# Fitting a nanobody to a methyltransferase

The site on this class I SAM-dependent methyltransferase from Actinomycetes mixes arginines, a lysine and asparagines with a few hydrophobic side chains. Covering such a surface strips water from polar groups, a cost the binder must repay with new interactions. All structures and outcomes here are computed, not measured in the lab.

Target: MASRTVPERITWAVDQIQVAPGQRILEIGCGRGVAISLICDRLETGLVSGIDRSSTAVEAASALNARHLASGLATLRTVSLEDLQPPGLAFDTVFAVNVNLFWVRPPGQELEKIRRMLAPGGTLHLIYEPPSGDKARSTAETTETALEQAGYAVTTCTATARSGATLLCLTGRPR

Starting nanobody: EVQLVESGGGLVQAGGSLRLSCVASGIDIEYVKMAWYRQPPGNERDWVATIQDDYTDYADSVKGRFTVSRDNAKNTLYLQMNSLEPEDTATYYCWDYEDEIWGQGTLVTVSS

Modelled complex:
């Protein structure tokens, strides 16, 4: 029976996005809402929104984050990025963990939508957990290319998980 | 809770084929990054294949011989293994990246 610990990729991802208490944050592909929960522990006046295509995932995330939903610190919706209507207020941070959004389709549509949702100075963080160093390099190259073509300046950060896998974060800042 | 149950392993002669299944509950595999790993006797687990949306990828040692796929209506992940070699002998596991959950594994033995 698997232990219910916070996945290392999630603690690392939340550290990479550098949550500040007043930030507005969007997680694309929030899954079971573990990152949402960690972010809520760091927020005071901000908020975090999570979206996921899976209603099963959003149901689990809502159960895990019930108190944060009740307080209004978090919101969770079953919706794809493609179908998400941008909110009236921009996000300081948009991030996704192990989500393959933008190289599956004609380039840039999802990234342009994200660009429109980012506040001035806002950032996009795409976090991955590739199975090997060679796969990490190819993932980074593909993702960097897509971000640059969509008009983002890109920086890349890596770490080694306890499992030995590479943790990869590409941070995009609209030019 | 999330559960993954692998099946389809067995004894097969070199050159043969097998299809492994992994039935999932508690998640929608359509939207989750999933993988197959294998653990040869006395060794660490090695990555075999990944599927996410329409994207698939394979370890070099199995590329061209193995195919990962899924049936979303049955919430089931598959690994079609062709041209099996004795080096493919291992316990095969499916892996859910979201929940970091393994199945119990299914043993594949490839005889010379």
């Amino acid at each position: 029976m698997a232990s219910r610990t916070v996945p290392e990729r999630i603690t690392w991802a939340v550290d990479q996005i550098q949550v500040a208490p007043g930030q507005r944050i969007l997680e694309i592909g929030c899954g079971r809402g573990v990152a949402i929960s960690l972010i809520c522990d760091r927020l005071e006046t901000g908020l975090v929104s999570g979206i996921d295509r899976s209603s099963t995932a959003v149901e689990a995330a809502s159960a895990l984050n019930a108190r944060h939903l009740a307080s209004g610190l978090a919101t969770l919706r079953t919706v794809s990025l493609e179908d998400l209507q941008p909110p009236g207020l921009a996000f300081d941070t948009v991030f996704a963990v192990n989500v393959n959004l933008f190289w599956v389709r004609p380039p840039g549509q999802e990234l342009e939508k994200i660009r429109r949702m980012l506040a001035p100075g806002g950032t996009l963080h795409l976090i991955y957990e590739p199975p090997s160093g060679d796969k990490a390099r190819s993932t980074a190259e593909t993702t960097e290319t897509a971000l640059e073509q969509a008009g983002y300046a890109v920086t890349t950060c890596t770490a080694t998980a306890r499992s030995g896998a590479t943790l990869l974060c590409l941070t995009g800042r609209p030019r | 809770e999330v559960q993954l149950v692998e099946s389809g392993g067995g004894l097969v002669q070199a050159g043969g084929s097998l299809r492994l299944s992994c039935v999932a509950s508690g998640i929608d595999i359509e939207y989750v990054k999933m993988a197959w790993y294998r653990q040869p006797p006395g060794n660490e687990r090695d990555w075999v294949a990944t599927i996410q949306d329409d994207y698939t990828d394979y370890a070099d040692s199995v590329k061209g011989r193995f195919t990962v796929s899924r049936d979303n209506a049955k919430n089931t992940l598959y690994l079609q293994m062709n041209s099996l070699e004795p080096e493919d002998t291992a316990t095969y596991y499916c892996w859910d990246y979201e929940d970091e959950i393994w199945g119990q594994g299914t043993l594949v033995t490839v005889s010379s």

Numbering is sequential along each chain, not by an antibody scheme. Mutations are always in the binder, and each variant is made from and compared with the working design, the best so far.

## Variant 1

Q: What do Asp57 to Ile, Glu98 to Trp and Glu100 to Lys do to binding?

A: Predicted binding becomes much weaker, so the starting design stays. Asp57 and Glu100 form salt bridges with target Lys135 and Arg9, respectively, while Glu98 hydrogen-bonds to the backbone of target Arg32. The variant has no reliable pose, plausibly because it removes these acids and brings a positive charge toward Arg9.

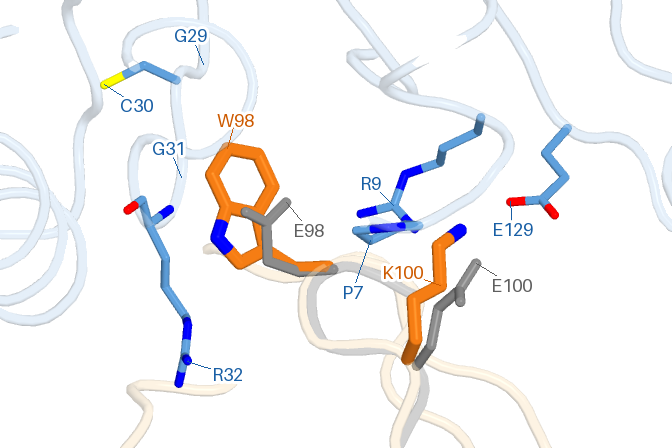
Glu98 to Trp and Glu100 to Lys are overlaid on the earlier pose near target Arg9 and Arg32, with old side chains gray, new ones orange and target residues blue. Only one of the repeated predictions is pictured each time, with dashes for its possible hydrogen bonds; a bond that most other predictions lack is treated as absent in the text.

## Variant 2

Q: Should we worry about Asp28 to Leu, Tyr97 to Phe and Glu98 to Gly?

A: Yes, binding is predicted to worsen sharply. Leucine cannot make Asp28's side-chain hydrogen bonds to target Ser54 and Thr56, and glycine lacks a side chain to rest against target Gly31 as Glu98 does. Glycine may also loosen CDR3, though no dependable pose emerges to check.

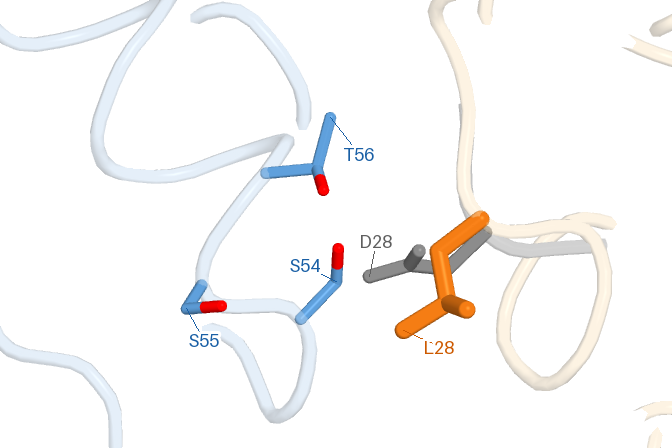
Asp28 to Leu is overlaid on the earlier pose near target Ser54 and Thr56.

## Variant 3

Q: Do Glu98 to Ser, Asp99 to Gln and Glu100 to Trp favor or disfavor binding?

A: They strongly disfavor predicted binding. Asp99 and Glu100 pair with target Arg32 and Arg9, and the variant cannot be placed with confidence. Neutralizing this whole acidic stretch probably leaves those arginines without partners.

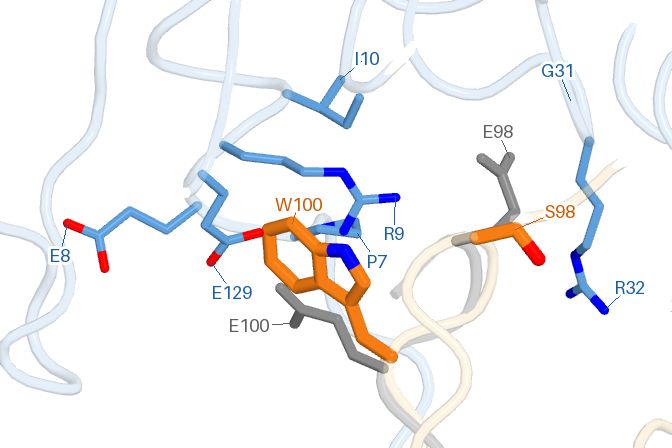
Glu98 to Ser and Glu100 to Trp are overlaid on the earlier pose near target Arg9 and Arg32.

## Variant 4

Q: Do Tyr31 to Gln, Gln52 to His and Glu98 to Thr make a better or worse binder?

A: A far worse one, by prediction. Tyr31 lies against target Arg53 and Ser54, and Gln52 hydrogen-bonds to the backbone of target Asn98. The new pose is uncertain, so losing the ring, the amide or Glu98's reach could each be responsible.

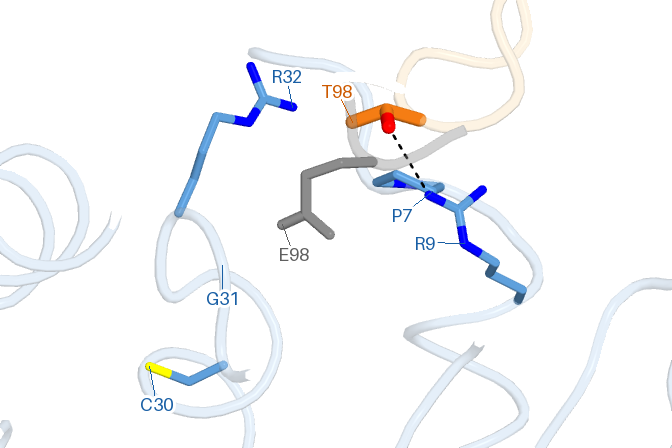
Glu98 to Thr is shown near target Arg9, Gly31 and Arg32.

## Variant 5

Q: Is affinity gained or lost with Lys33 to Leu, Tyr97 to Asp and Asp99 to Tyr?

A: Predicted affinity is gained, and this becomes the working design. Asp97 keeps Tyr97's backbone hydrogen bond to target Arg9, adding a salt bridge to it and a hydrogen bond to target Asn98. Tyr99 trades a salt bridge with target Arg32 for packing, while Leu33 largely withdraws from Asn98.

Elsewhere, binder Gln52 and Tyr55 gain contacts with target Asn100, and binder Asp28 loses its hydrogen bonds. The new acid is an attractive explanation, but its effect is not isolated.

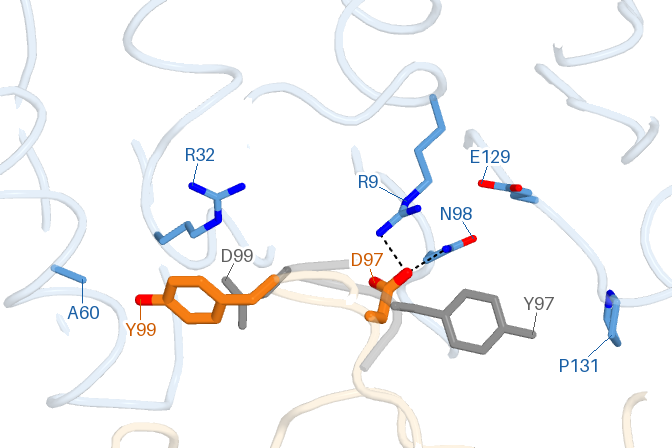
Tyr97 to Asp and Asp99 to Tyr are shown with target Arg9, Arg32 and Asn98.

## Variant 6

Q: What is the impact of Asp28 to Ile, Gln52 to Trp and Asp97 to Asn?

A: Strongly negative, the prediction says, with no trustworthy pose. Asp28 now only grazes the target, so suspicion falls on the other changes. Asn97 cannot form a salt bridge with target Arg9, and tryptophan may be too bulky where Gln52 bonds to the backbone of target Asn98 and Asn100.

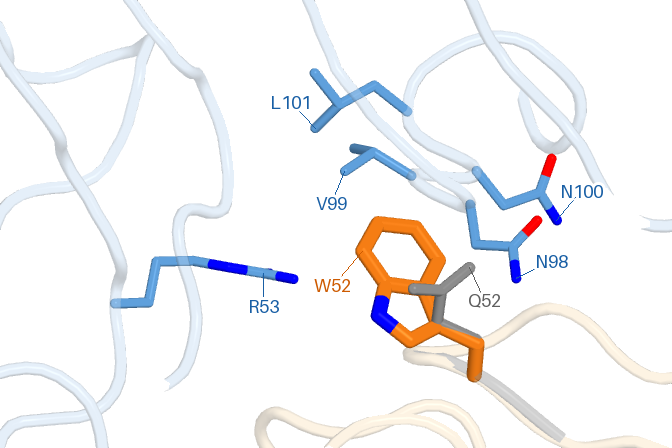
Gln52 to Trp is overlaid on the earlier pose near target Asn98 and Asn100.

## Variant 7

Q: What follows from Gly26 to Asn, Glu98 to Asn and Tyr99 to Leu?

A: Modelled binding becomes much weaker. Asn98 hydrogen-bonds to target Asp52 instead of holding target Gly31 and Arg32, and Leu99 only brushes Arg32. Position 26 remains peripheral. Binder Glu100 gains a salt bridge to Arg32, but binder Asp97 loses its backbone bond to target Arg9, suggesting that CDR3 sits less well.

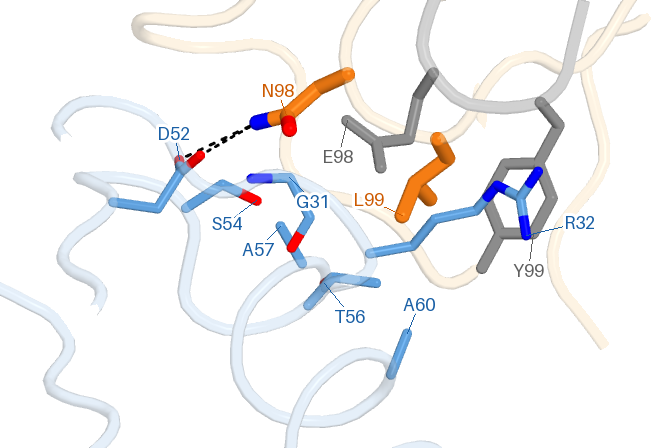
Glu98 to Asn and Tyr99 to Leu are shown with target Gly31, Arg32 and Asp52.

## Variant 8

Q: Are Tyr31 to Gln, Asp97 to Trp and Tyr99 to Gln cause for concern?

A: Yes, binding is expected to worsen greatly. The mutations remove the rings lying against target Arg53 and Arg32, and replace the acid beside target Arg9 with neutral bulk. Any of these could explain why no convincing pose appears.

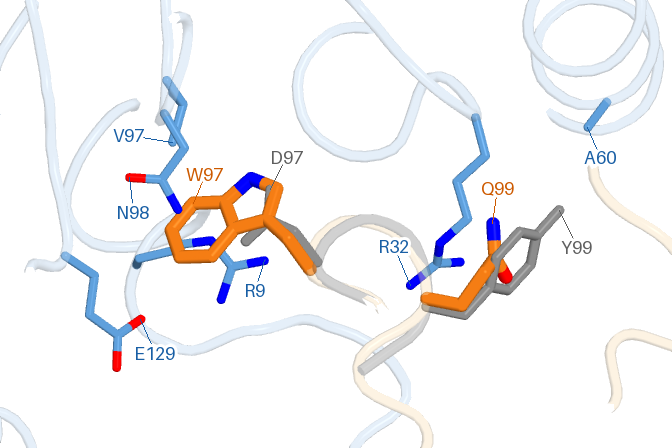
Asp97 to Trp and Tyr99 to Gln are overlaid on the earlier pose near target Arg9, Arg32 and Asn98.

## Variant 9

Q: Do Tyr31 to Trp, Asp97 to Glu and Ile101 to Val favor or disfavor binding?

A: They strongly favor predicted binding, and this becomes the working design. Trp31 meets target Arg53 and Ser54 as tyrosine does, but with a broader ring system. Glu97 keeps the bonds to target Arg9 and Asn98 and now also packs against Arg9, perhaps through its extra length. Position 101 gives up only a glancing contact with target Met1.

Binder Gln52 adds a hydrogen bond to target Asn100, while binder Tyr55 leaves target Val104. No single mutation can take the credit.

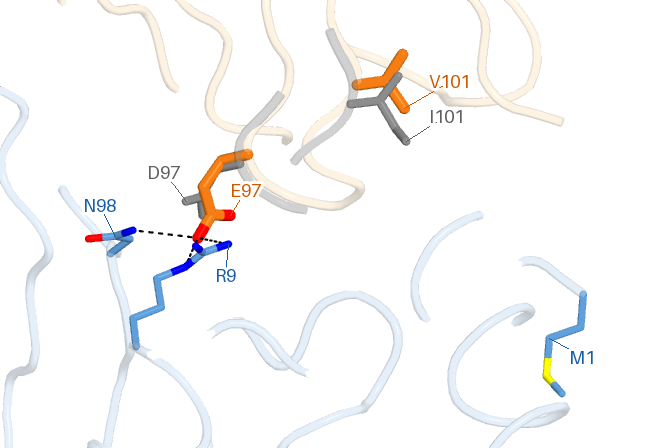
Asp97 to Glu and Ile101 to Val are shown with target Met1, Arg9 and Asn98.

## Variant 10

Q: Is the binder better or worse with Tyr55 to Leu, Glu97 to Gln and Glu98 to Gln?

A: It is predicted to be far worse, and its placement is uncertain. Glutamine preserves glutamate's shape but cannot keep the salt bridges of Glu97 to target Arg9 and Glu98 to target Arg32. That points to charge, although losing Tyr55's ring against target Asn100 may contribute.

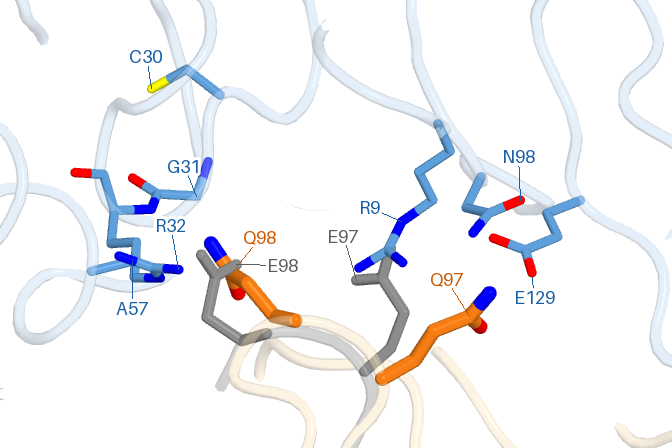
Glu97 to Gln and Glu98 to Gln are overlaid on the earlier pose near target Arg9 and Arg32.

## Variant 11

Q: Does affinity rise or fall with Tyr58 to Lys, Glu98 to Thr and Glu100 to Pro?

A: Computed affinity falls steeply, leaving no reliable pose. Tyr58 hardly reaches target Lys135, so likelier causes are the missing acids opposite target Arg32 and Arg9, and proline's constraint on the loop backbone.

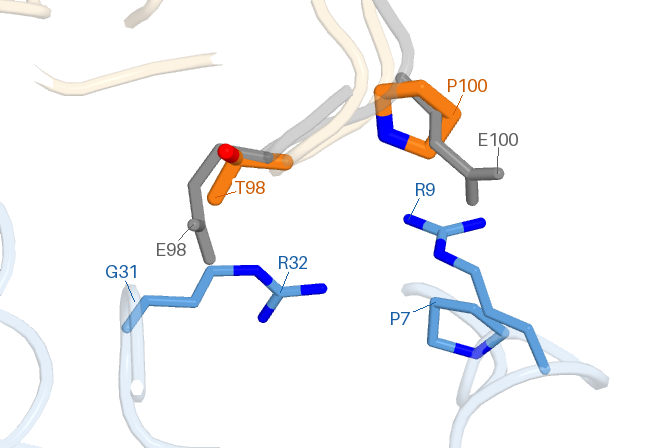
Glu98 to Thr and Glu100 to Pro are overlaid on the earlier pose near target Pro7, Arg9 and Arg32.

## Variant 12

Q: How would you describe the impact of Trp31 to Tyr, Tyr55 to Asn and Tyr99 to Asp?

A: Strongly negative, as modelled. Tyr31 keeps tryptophan's partners, while position 55 shifts from target Asn100 to Trp103 and Val104. Asp99 exchanges ring packing for salt bridges to target Arg4 and Arg32, but binder Glu98 loses its own salt bridge and a backbone hydrogen bond to Arg32. The neighboring acids may compete for that arginine.

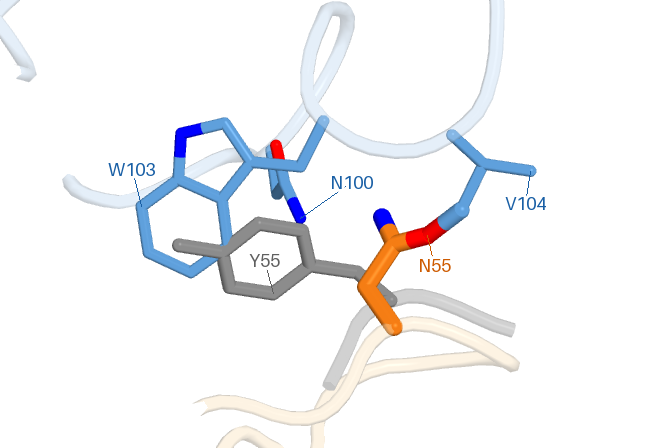
Tyr55 to Asn is shown with target Asn100, Trp103 and Val104.

## Variant 13

Q: What consequence do Trp31 to Tyr, Asp54 to Ile and Tyr55 to His have?

A: Predicted binding becomes weaker. Tyr31 still meets target Arg53 and Ser54, Ile54 firms up a faint contact with target Val104, and His55 keeps target Asn100 while adding Trp103. These contacts do not explain the decline, though the smaller ring at 31 is a candidate.

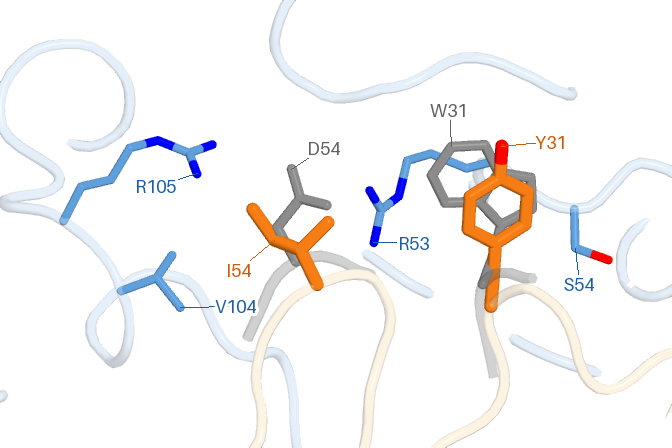
Trp31 to Tyr and Asp54 to Ile are shown with target Arg53, Ser54 and Val104.

## Variant 14

Q: Should Asp57 to Glu, Tyr58 to Glu and Glu97 to Tyr worry us?

A: Yes, binding is predicted to worsen greatly. Glu57 retains the salt bridge to target Lys135, and position 58 goes from marginal contact to nothing steady. Tyr97 keeps only the backbone bond to target Arg9, so its lost salt bridge and lost hydrogen bond to target Asn98 are the likeliest causes.

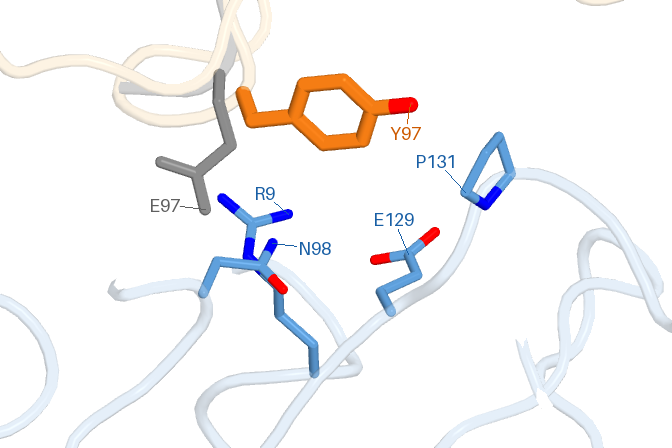
Glu97 to Tyr is shown with target Arg9 and Asn98.

## Variant 15

Q: Is binding favored or disfavored by Asp53 to Asn, Asp54 to Pro and Asp57 to Ser?

A: It is strongly disfavored in the prediction, with no dependable pose. Neutral residues cannot keep the salt bridges of Asp53 to target Arg53 and Asp57 to target Lys135, and proline may distort CDR2. An intact CDR3 sequence appears insufficient.

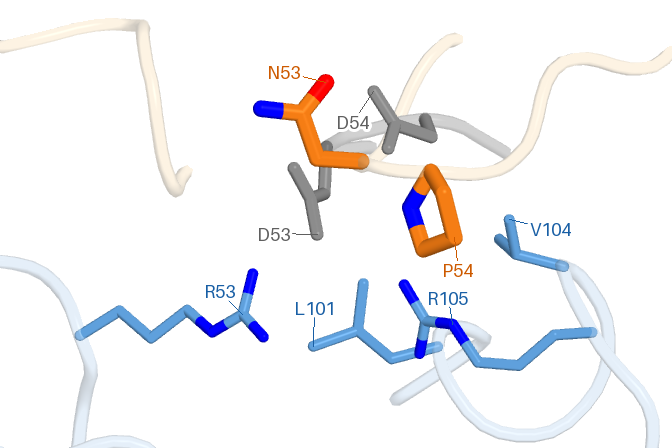
Asp53 to Asn and Asp54 to Pro are overlaid on the earlier pose near target Arg53, Leu101 and Val104.

## What this target wants

The best design is variant 9, predicted to bind far better than the start, with a confidently modelled interface. It carries Tyr31 to Trp, Lys33 to Leu, Tyr97 to Glu, Asp99 to Tyr and Ile101 to Val.

Final nanobody: EVQLVESGGGLVQAGGSLRLSCVASGIDIEWVLMAWYRQPPGNERDWVATIQDDYTDYADSVKGRFTVSRDNAKNTLYLQMNSLEPEDTATYYCWDEEYEVWGQGTLVTVSS

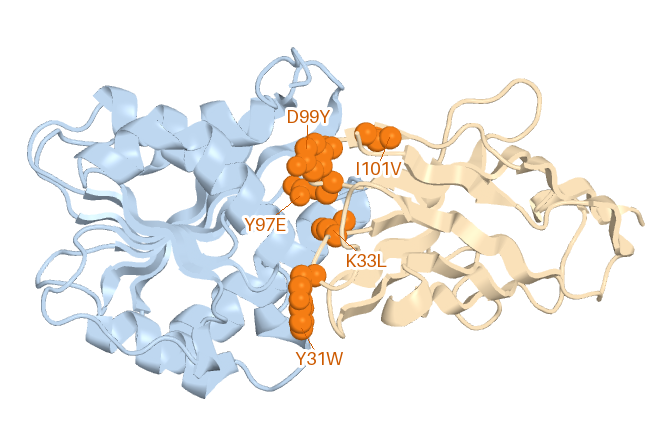
The final complex shows the target in pale blue and the binder in pale orange, with side chains that differ from the start as orange spheres.

The predictions favor well-placed acids: binder Glu97 and Glu100 at target Arg9, Glu98 at target Arg32, Asp53 at target Arg53, and Asp57 at target Lys135. Alongside these they favor aromatic packing, with binder Trp31, Tyr55 and Tyr99 against target Arg53, Asn100 and Arg32, respectively. Binder Gln52 supplies an amide for the target's asparagine loop, and the untested framework Trp47 covers target Pro131 and Lys135.

Because mutations always come in groups, each preference is an inference. The most consistent warnings are against replacing Glu98 or removing the acid at 97. The predictions also discourage stripping charge from CDR2 or adding prolines to these loops, and they suggest that an extra salt bridge is a poor trade when it costs a neighbor its hold.